Side-chain swaps in a minibinder against Stage 0 sporulation protein A homolog

The target was Stage 0 sporulation protein A homolog: MKILLVEDDKIIASGLEYSLKQEGFDTMVCYDISSAKGVIKDNKFNLCLFDLSLPDGSGYELCKIVREKDDTPVIFLTACDDEVNVVMGLDIGADDYITKPFRIRELISRIRSVIRRYGKDSSSKAILELNNIRINTLDAKVYKNDAEITLTALEYRILLIFANNPGQVLSRNQILEGIWDVAGDFVNDNTLTVYIKRIREKLEDDPQKPTIIKTVRGLGYKVGD

The starting binder was: GRREKIERLIGGLQLMIGFTRYFIRKLKRKIDTISDEELRRVSENFRDFEEELIEIFEEVLAQ

Here is the predicted structure of the unmutated complex.
Amino acid sequence: MKILLVEDDKIIASGLEYSLKQEGFDTMVCYDISSAKGVIKDNKFNLCLFDLSLPDGSGYELCKIVREKDDTPVIFLTACDDEVNVVMGLDIGADDYITKPFRIRELISRIRSVIRRYGKDSSSKAILELNNIRINTLDAKVYKNDAEITLTALEYRILLIFANNPGQVLSRNQILEGIWDVAGDFVNDNTLTVYIKRIREKLEDDPQKPTIIKTVRGLGYKVGD
Amino acid sequence: GRREKIERLIGGLQLMIGFTRYFIRKLKRKIDTISDEELRRVSENFRDFEEELIEIFEEVLAQ
């Protein structure tokens, strides 16, 4: 598995290169857009990691170049929530993002998840379906029977966790871990129940008899069969 | 083996240095505007990362 890393901070780049190598990834490193353009032209990668803020421009430019060539998955390394909002507002079609500082194992997990989806079914990467619910992950829009429905950022994040794990029973702790970076101290067992209820009210035909997000008594929650 | 675990530790320590430098630059840029909530979130992210480094140290020491 071959990864292109474009990161101008040489200490971060070296740390990521070490960590990726230990997980069995061959890593090619560039420090700016200018050098990365040539590398993208001449090479094929399984995944790209782009810092959003580079000395000669934006990682968006690199993402556009990759999309013109092929559909290689792209994860942005971002500095803060403001940069994430810019990415989301531009509808660039990144496959994922991660905010510095991040856990090494969280980055590796996102890389493996993205590569797994890409290698199995490229159509499922952009559109996720749950019964009559369609999720466009590129623009973060959710549709029920082809009508757009509005979710909060936290509700969308929870729905995405389920949609990426169809048929799997997710424990309350697994769900809470997946939203910790958004919710922080405001999420616990009681709070999660309220958010599940709110999501059901928006997604289900009858929230008191849910068919999309099902409770698995004593274990957690599940979507799909 | 022990060599691969130490290399993972080196990578993690380099990331700690890089993340620290990155946040210092962010603070200088946002010194008048950064919110308490953003500072708390960053603090929690650093704590989580430090816990991961400690786990790597423990793996090296445990053999």

All structures and outcomes here were predicted by a model rather than measured, so real binding may differ.

The first variant was E52->V, in the binder's second helix. The glutamate lay against target R103, I104 and R105 and hydrogen-bonded to the backbone of I104 and R105. This swap sharply weakened predicted affinity relative to the template, meaning the best design so far, and was dropped. The model could no longer place the binder reliably. Valine's side chain cannot accept hydrogen bonds, so the binder had probably lost an anchor to the target backbone.

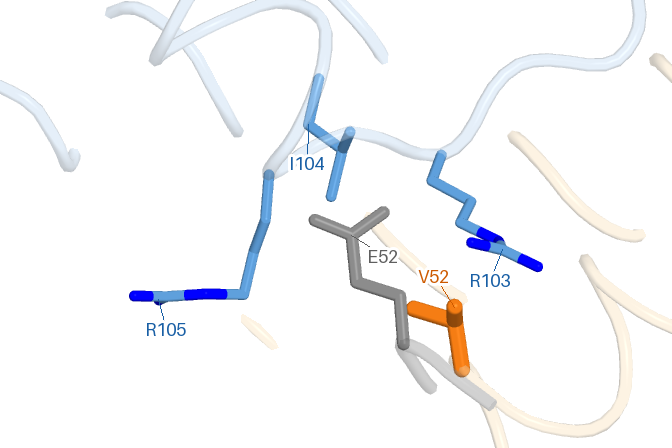
E52->V with the old side chain in gray, the new one in orange, and target R103, I104 and R105 in blue. In every panel, a dashed line is a polar contact in that particular model; the discussion ignores those that don't recur across predictions.

E7->R changed a first-helix glutamate that touched target Y18 and Q22 and hydrogen-bonded to the latter. It left the design an about equally good binder in the prediction, and the template stayed. Arginine reached the same residues without the hydrogen bond, and the salt bridge from binder R21 to target D9 disappeared. Apparently neither interaction was essential.

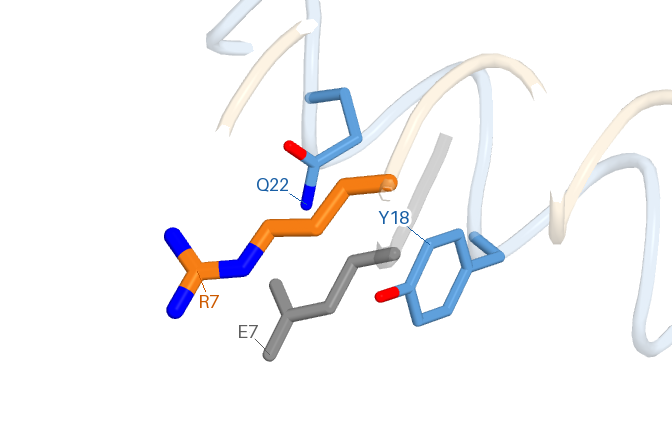
E7->R beside target Y18 and Q22.

L15->E replaced a first-helix leucine nestled among target I12, G15, L16 and I104. When it went into the binder, predicted affinity fell, so the leucine stayed. No dependable binding arrangement emerged. The likely cause was the cost of stripping water from a carboxylate and pushing it into a nonpolar patch.

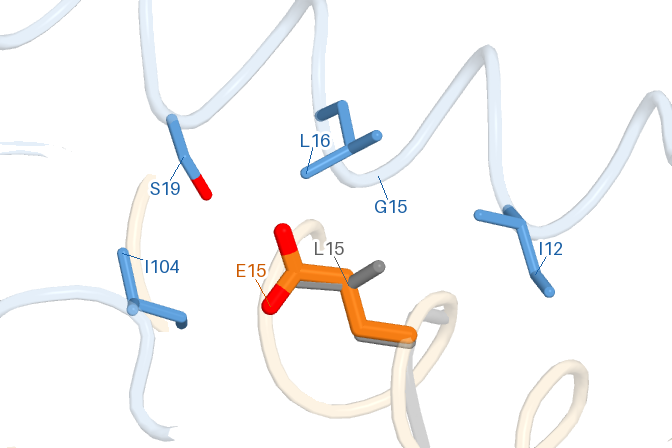
L15->E laid onto the template's pose, with target I12, G15, L16, S19 and I104.

G12->F put a ring on a first-helix glycine that only grazed target I104. The swap weakened predicted affinity and was set aside. The binder's placement became uncertain. Glycine can look like an empty spot waiting to be filled, but here its small size may have been what let the helix sit close to the target.

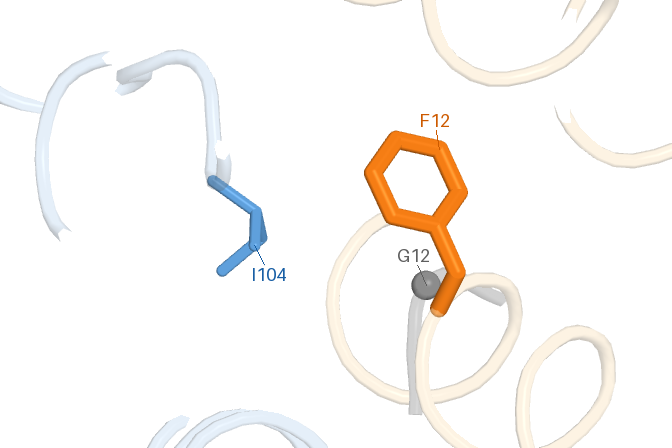
G12->F next to target I104.

G11->W enlarged the neighboring glycine, which lightly brushed target G15, Y18 and S19. The design came out with much the same expected affinity, and the template was unchanged. Tryptophan lay against target S14 and Y18, but binder I10 lost Y18, and binder E7 and Q14 lost their hydrogen bonds to target Q22 and S14. The gains and losses seem to have canceled.

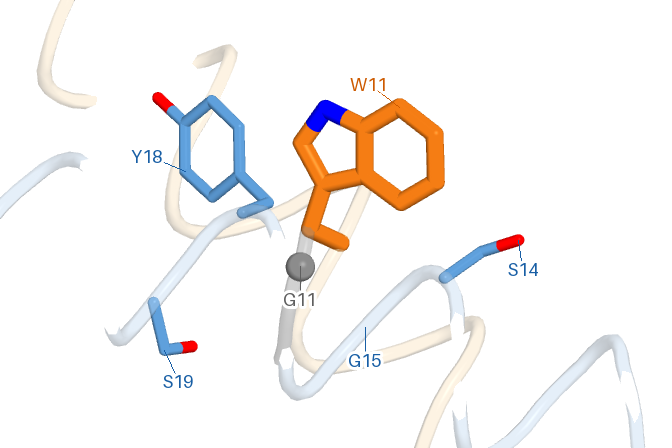
G11->W with target S14, G15, Y18 and S19.

E55->Y replaced a second-helix glutamate that formed a salt bridge with target R105. With tyrosine in the binder, computed affinity roughly held, and the swap was not kept. The ring found no stable partner on the target, and binder R21 lost its bridge to target D9. These charge pairs probably added little, as is common when water competes for them.

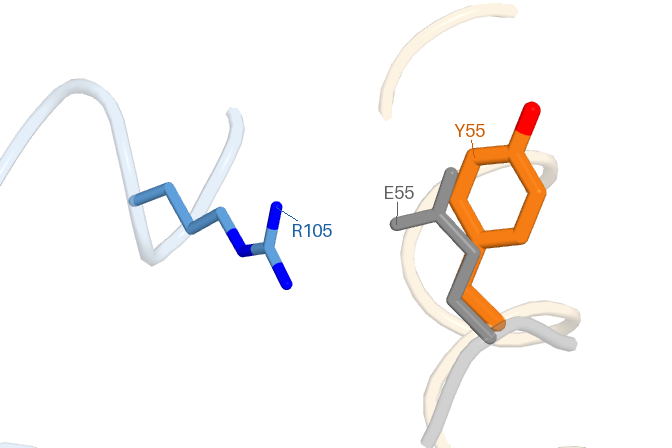
E55->Y and target R105.

E7->D shortened the binder glutamate that contacted target Y18 and Q22. This left predicted affinity about as it was, so the template stood. Aspartate touched only Q22, with no hydrogen bond, while binder Q14 picked up target Y18 and binder R41 lost its salt bridge to target D81. Together with the arginine variant, this suggested that position 7 was relaxed about both length and charge.

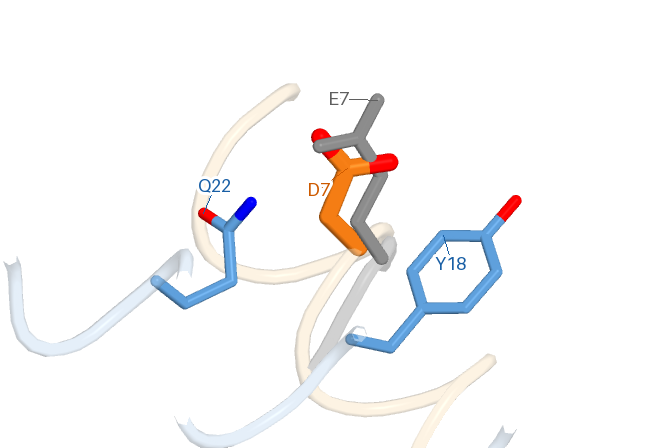
E7->D beside target Y18 and Q22.

F19->Y added a hydroxyl to a first-helix ring that rested on target loop residues K100, P101 and F102. It left the design a weaker binder by prediction and was discarded. The model did not settle on a trustworthy complex. A plausible reading is that the ring's tip sat in a snug, nonpolar space with neither room nor a partner for a hydroxyl.

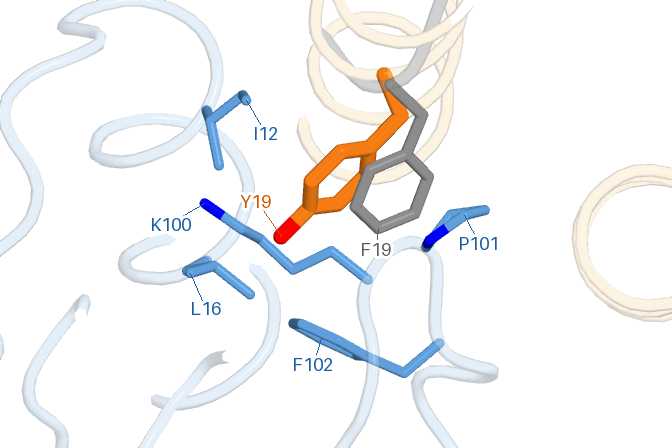
F19->Y among target I12, L16, K100, P101 and F102.

E44->Y changed a second-helix glutamate that had no lasting contact with the target. When it was put in, modelled affinity stayed about level, and the template remained. Tyrosine made no lasting contact either, presumably because the position lay outside the interface proper. Binder E55 gained a salt bridge to target R103, to no evident benefit.

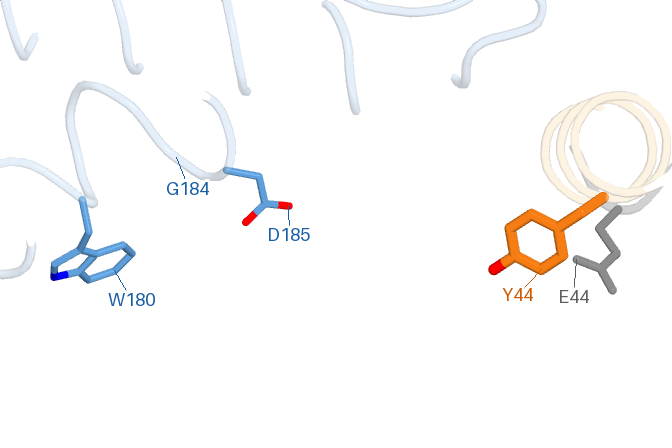
E44->Y with target W180, G184 and D185.

F19->V put a small, branched side chain in place of the binder ring lying on target K100, P101 and F102. The swap greatly weakened predicted affinity and was rejected. There was no reliable pose to inspect, but valine was probably too short to reach the loop. Taken with the tyrosine variant, this pointed to a site needing both phenylalanine's bulk and its nonpolar tip.

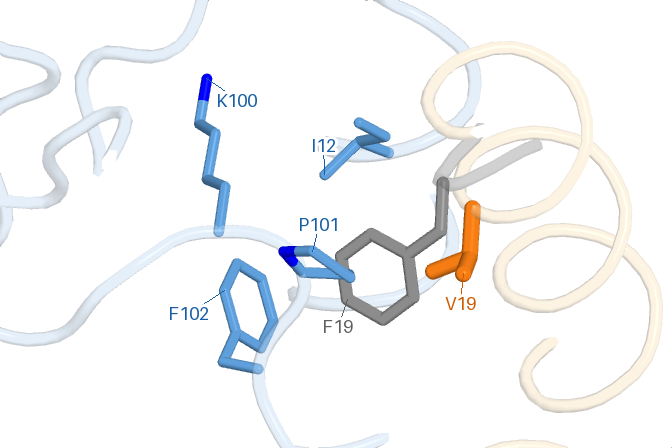
F19->V among target I12, K100, P101 and F102.

F49->V made the same chemical change in the second helix, where the ring leaned on target I104. It left the design a stronger predicted binder and became the new template. Valine sat against target P101 and F102 instead, while binder R21 lost its bridge to target D9. The smaller residue may have let the helix fit more comfortably against the loop. The same substitution had thus gone opposite ways at binder positions 19 and 49.

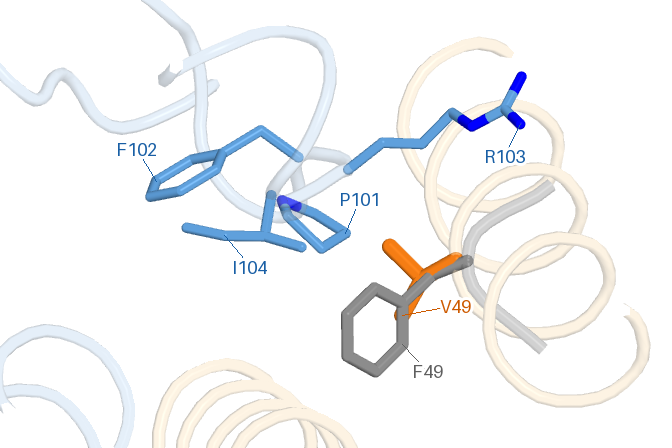
F49->V with target P101, F102, R103 and I104.

F46->N, made on the template now carrying V49, replaced a second-helix ring that lay on target P101. With asparagine in place, predicted affinity fell steeply, so the phenylalanine was retained. The binder could not be positioned with confidence. Aromatic rings stack well on proline, and a small polar amide likely gave up that contact, perhaps along with some of the binder's own internal packing.

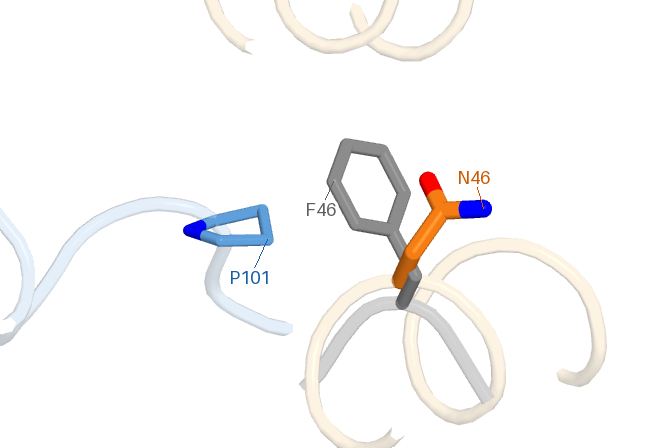
F46->N next to target P101.

I10->M exchanged a first-helix isoleucine that touched target Y18. Expected affinity was left essentially as it was, and the swap was not carried forward. Methionine touched the same tyrosine, while binder Q14 gained contact with that ring and binder E7 lost it. Either hydrophobic side chain seemed able to do this job.

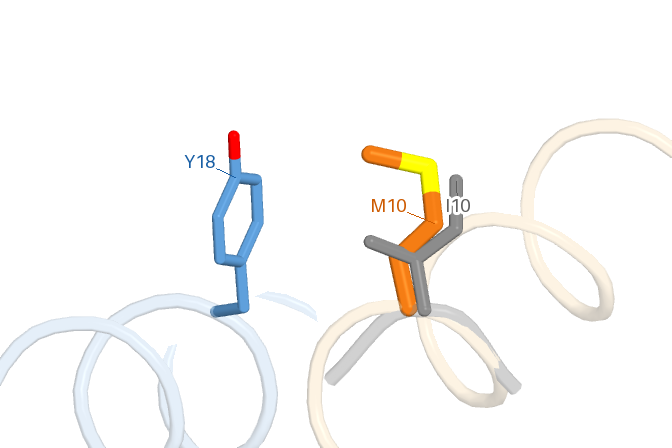
I10->M beside target Y18.

Q14->L replaced a first-helix glutamine that hydrogen-bonded to target S14 and lay against target G15. It made for a stronger binder in the model and joined V49 in the template. Leucine spread across target I11, S14, G15 and Y18. That broader nonpolar contact probably outweighed losing the hydrogen bond, as well as a salt bridge between binder E52 and target R105.

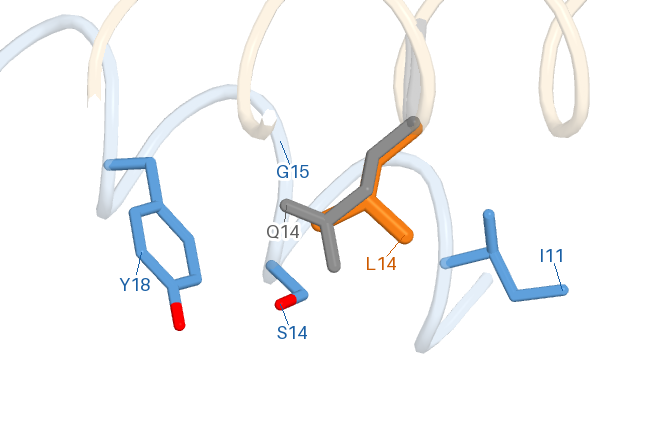
Q14->L with target I11, S14, G15 and Y18.

Y22->V trimmed a first-helix tyrosine that rested on target A79, in a loop. When it went in, predicted affinity rose, and V22 was added to the template. Valine only skimmed target D9 and I12, and binder R21 regained its salt bridge with D9. The contacts did not fully explain the gain, since losing that bridge had seemed to cost little earlier. Relief of crowding is one possibility.

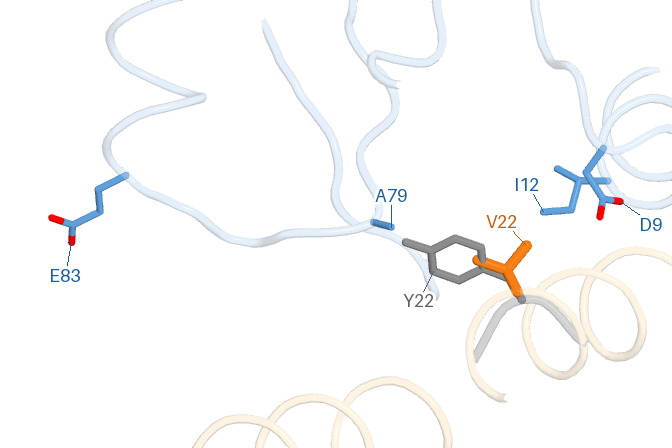
Y22->V with target D9, I12, A79 and E83.

I17->V took one carbon off a first-helix isoleucine in contact with target I11. The swap left computed affinity about the same, so the template kept isoleucine. Valine still reached I11, and binder R41 formed a salt bridge with target D81. The extra carbon was apparently dispensable.

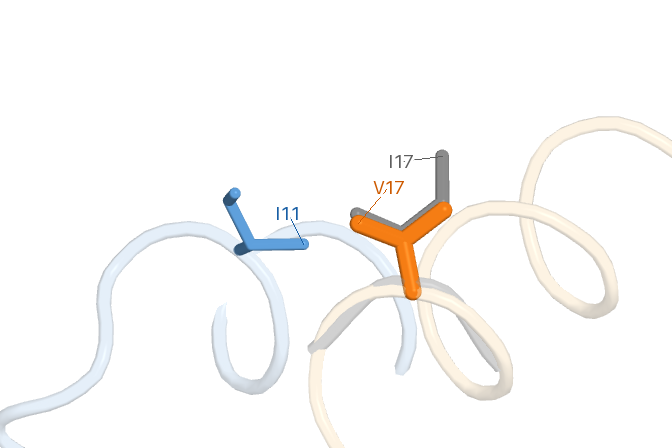
I17->V beside target I11.

E52->F put an aromatic ring in place of the binder glutamate that lay on target R103 and I104 and hydrogen-bonded to the backbone of I104 and R105. It left the design a far weaker binder by prediction and was dropped. No convincing complex was obtained. Both a small and a large hydrophobic residue had now fared badly here, which suggested that the carboxylate's backbone hydrogen bonds were what mattered.

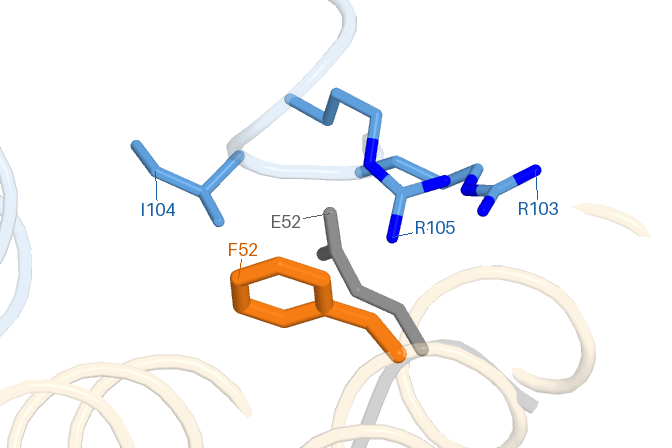
E52->F laid onto the template's pose, with target R103, I104 and R105.

The best design overall carried Q14->L + Y22->V + F49->V. It was predicted to bind far better than the start, and its interface was modelled with confidence.

Its sequence was: GRREKIERLIGGLLLMIGFTRVFIRKLKRKIDTISDEELRRVSENFRDVEEELIEIFEEVLAQ

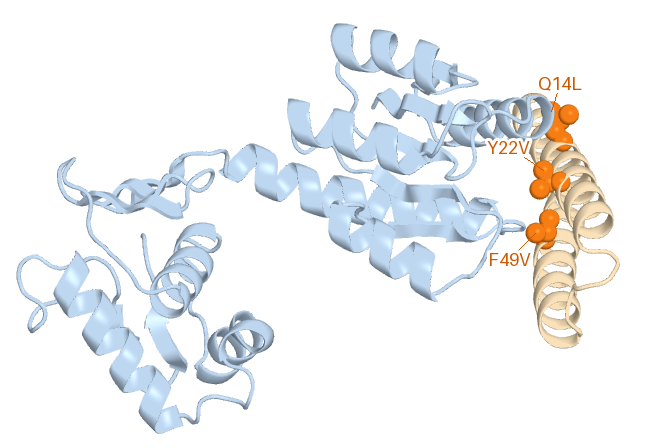
The whole final complex, with the target in pale blue, the binder in pale orange and the side chains changed from the start as orange spheres.

For this target, the predictions favored a nonpolar binder face covering both the target helix from I11 to Y18 and the target loop from K100 to F102. On the helix side, that meant leucines at binder positions 14 and 15. On the loop side, it meant phenylalanines at binder positions 19 and 46, with the smaller valine at 49. Valine was also preferred to tyrosine at binder position 22. The polar residue that stood out was binder E52, whose carboxylate held the backbone of target I104 and R105.

The predictions were more forgiving of the swaps tried at binder positions 7, 10, 11, 17, 44 and 55, and side-chain salt bridges came and went without tracking the outcome. They argued against a negative charge at binder position 15, a bulky ring on binder G12, shrinking binder F19 or giving it a hydroxyl, a small polar residue in place of binder F46, and trading binder E52 for a hydrophobic side chain.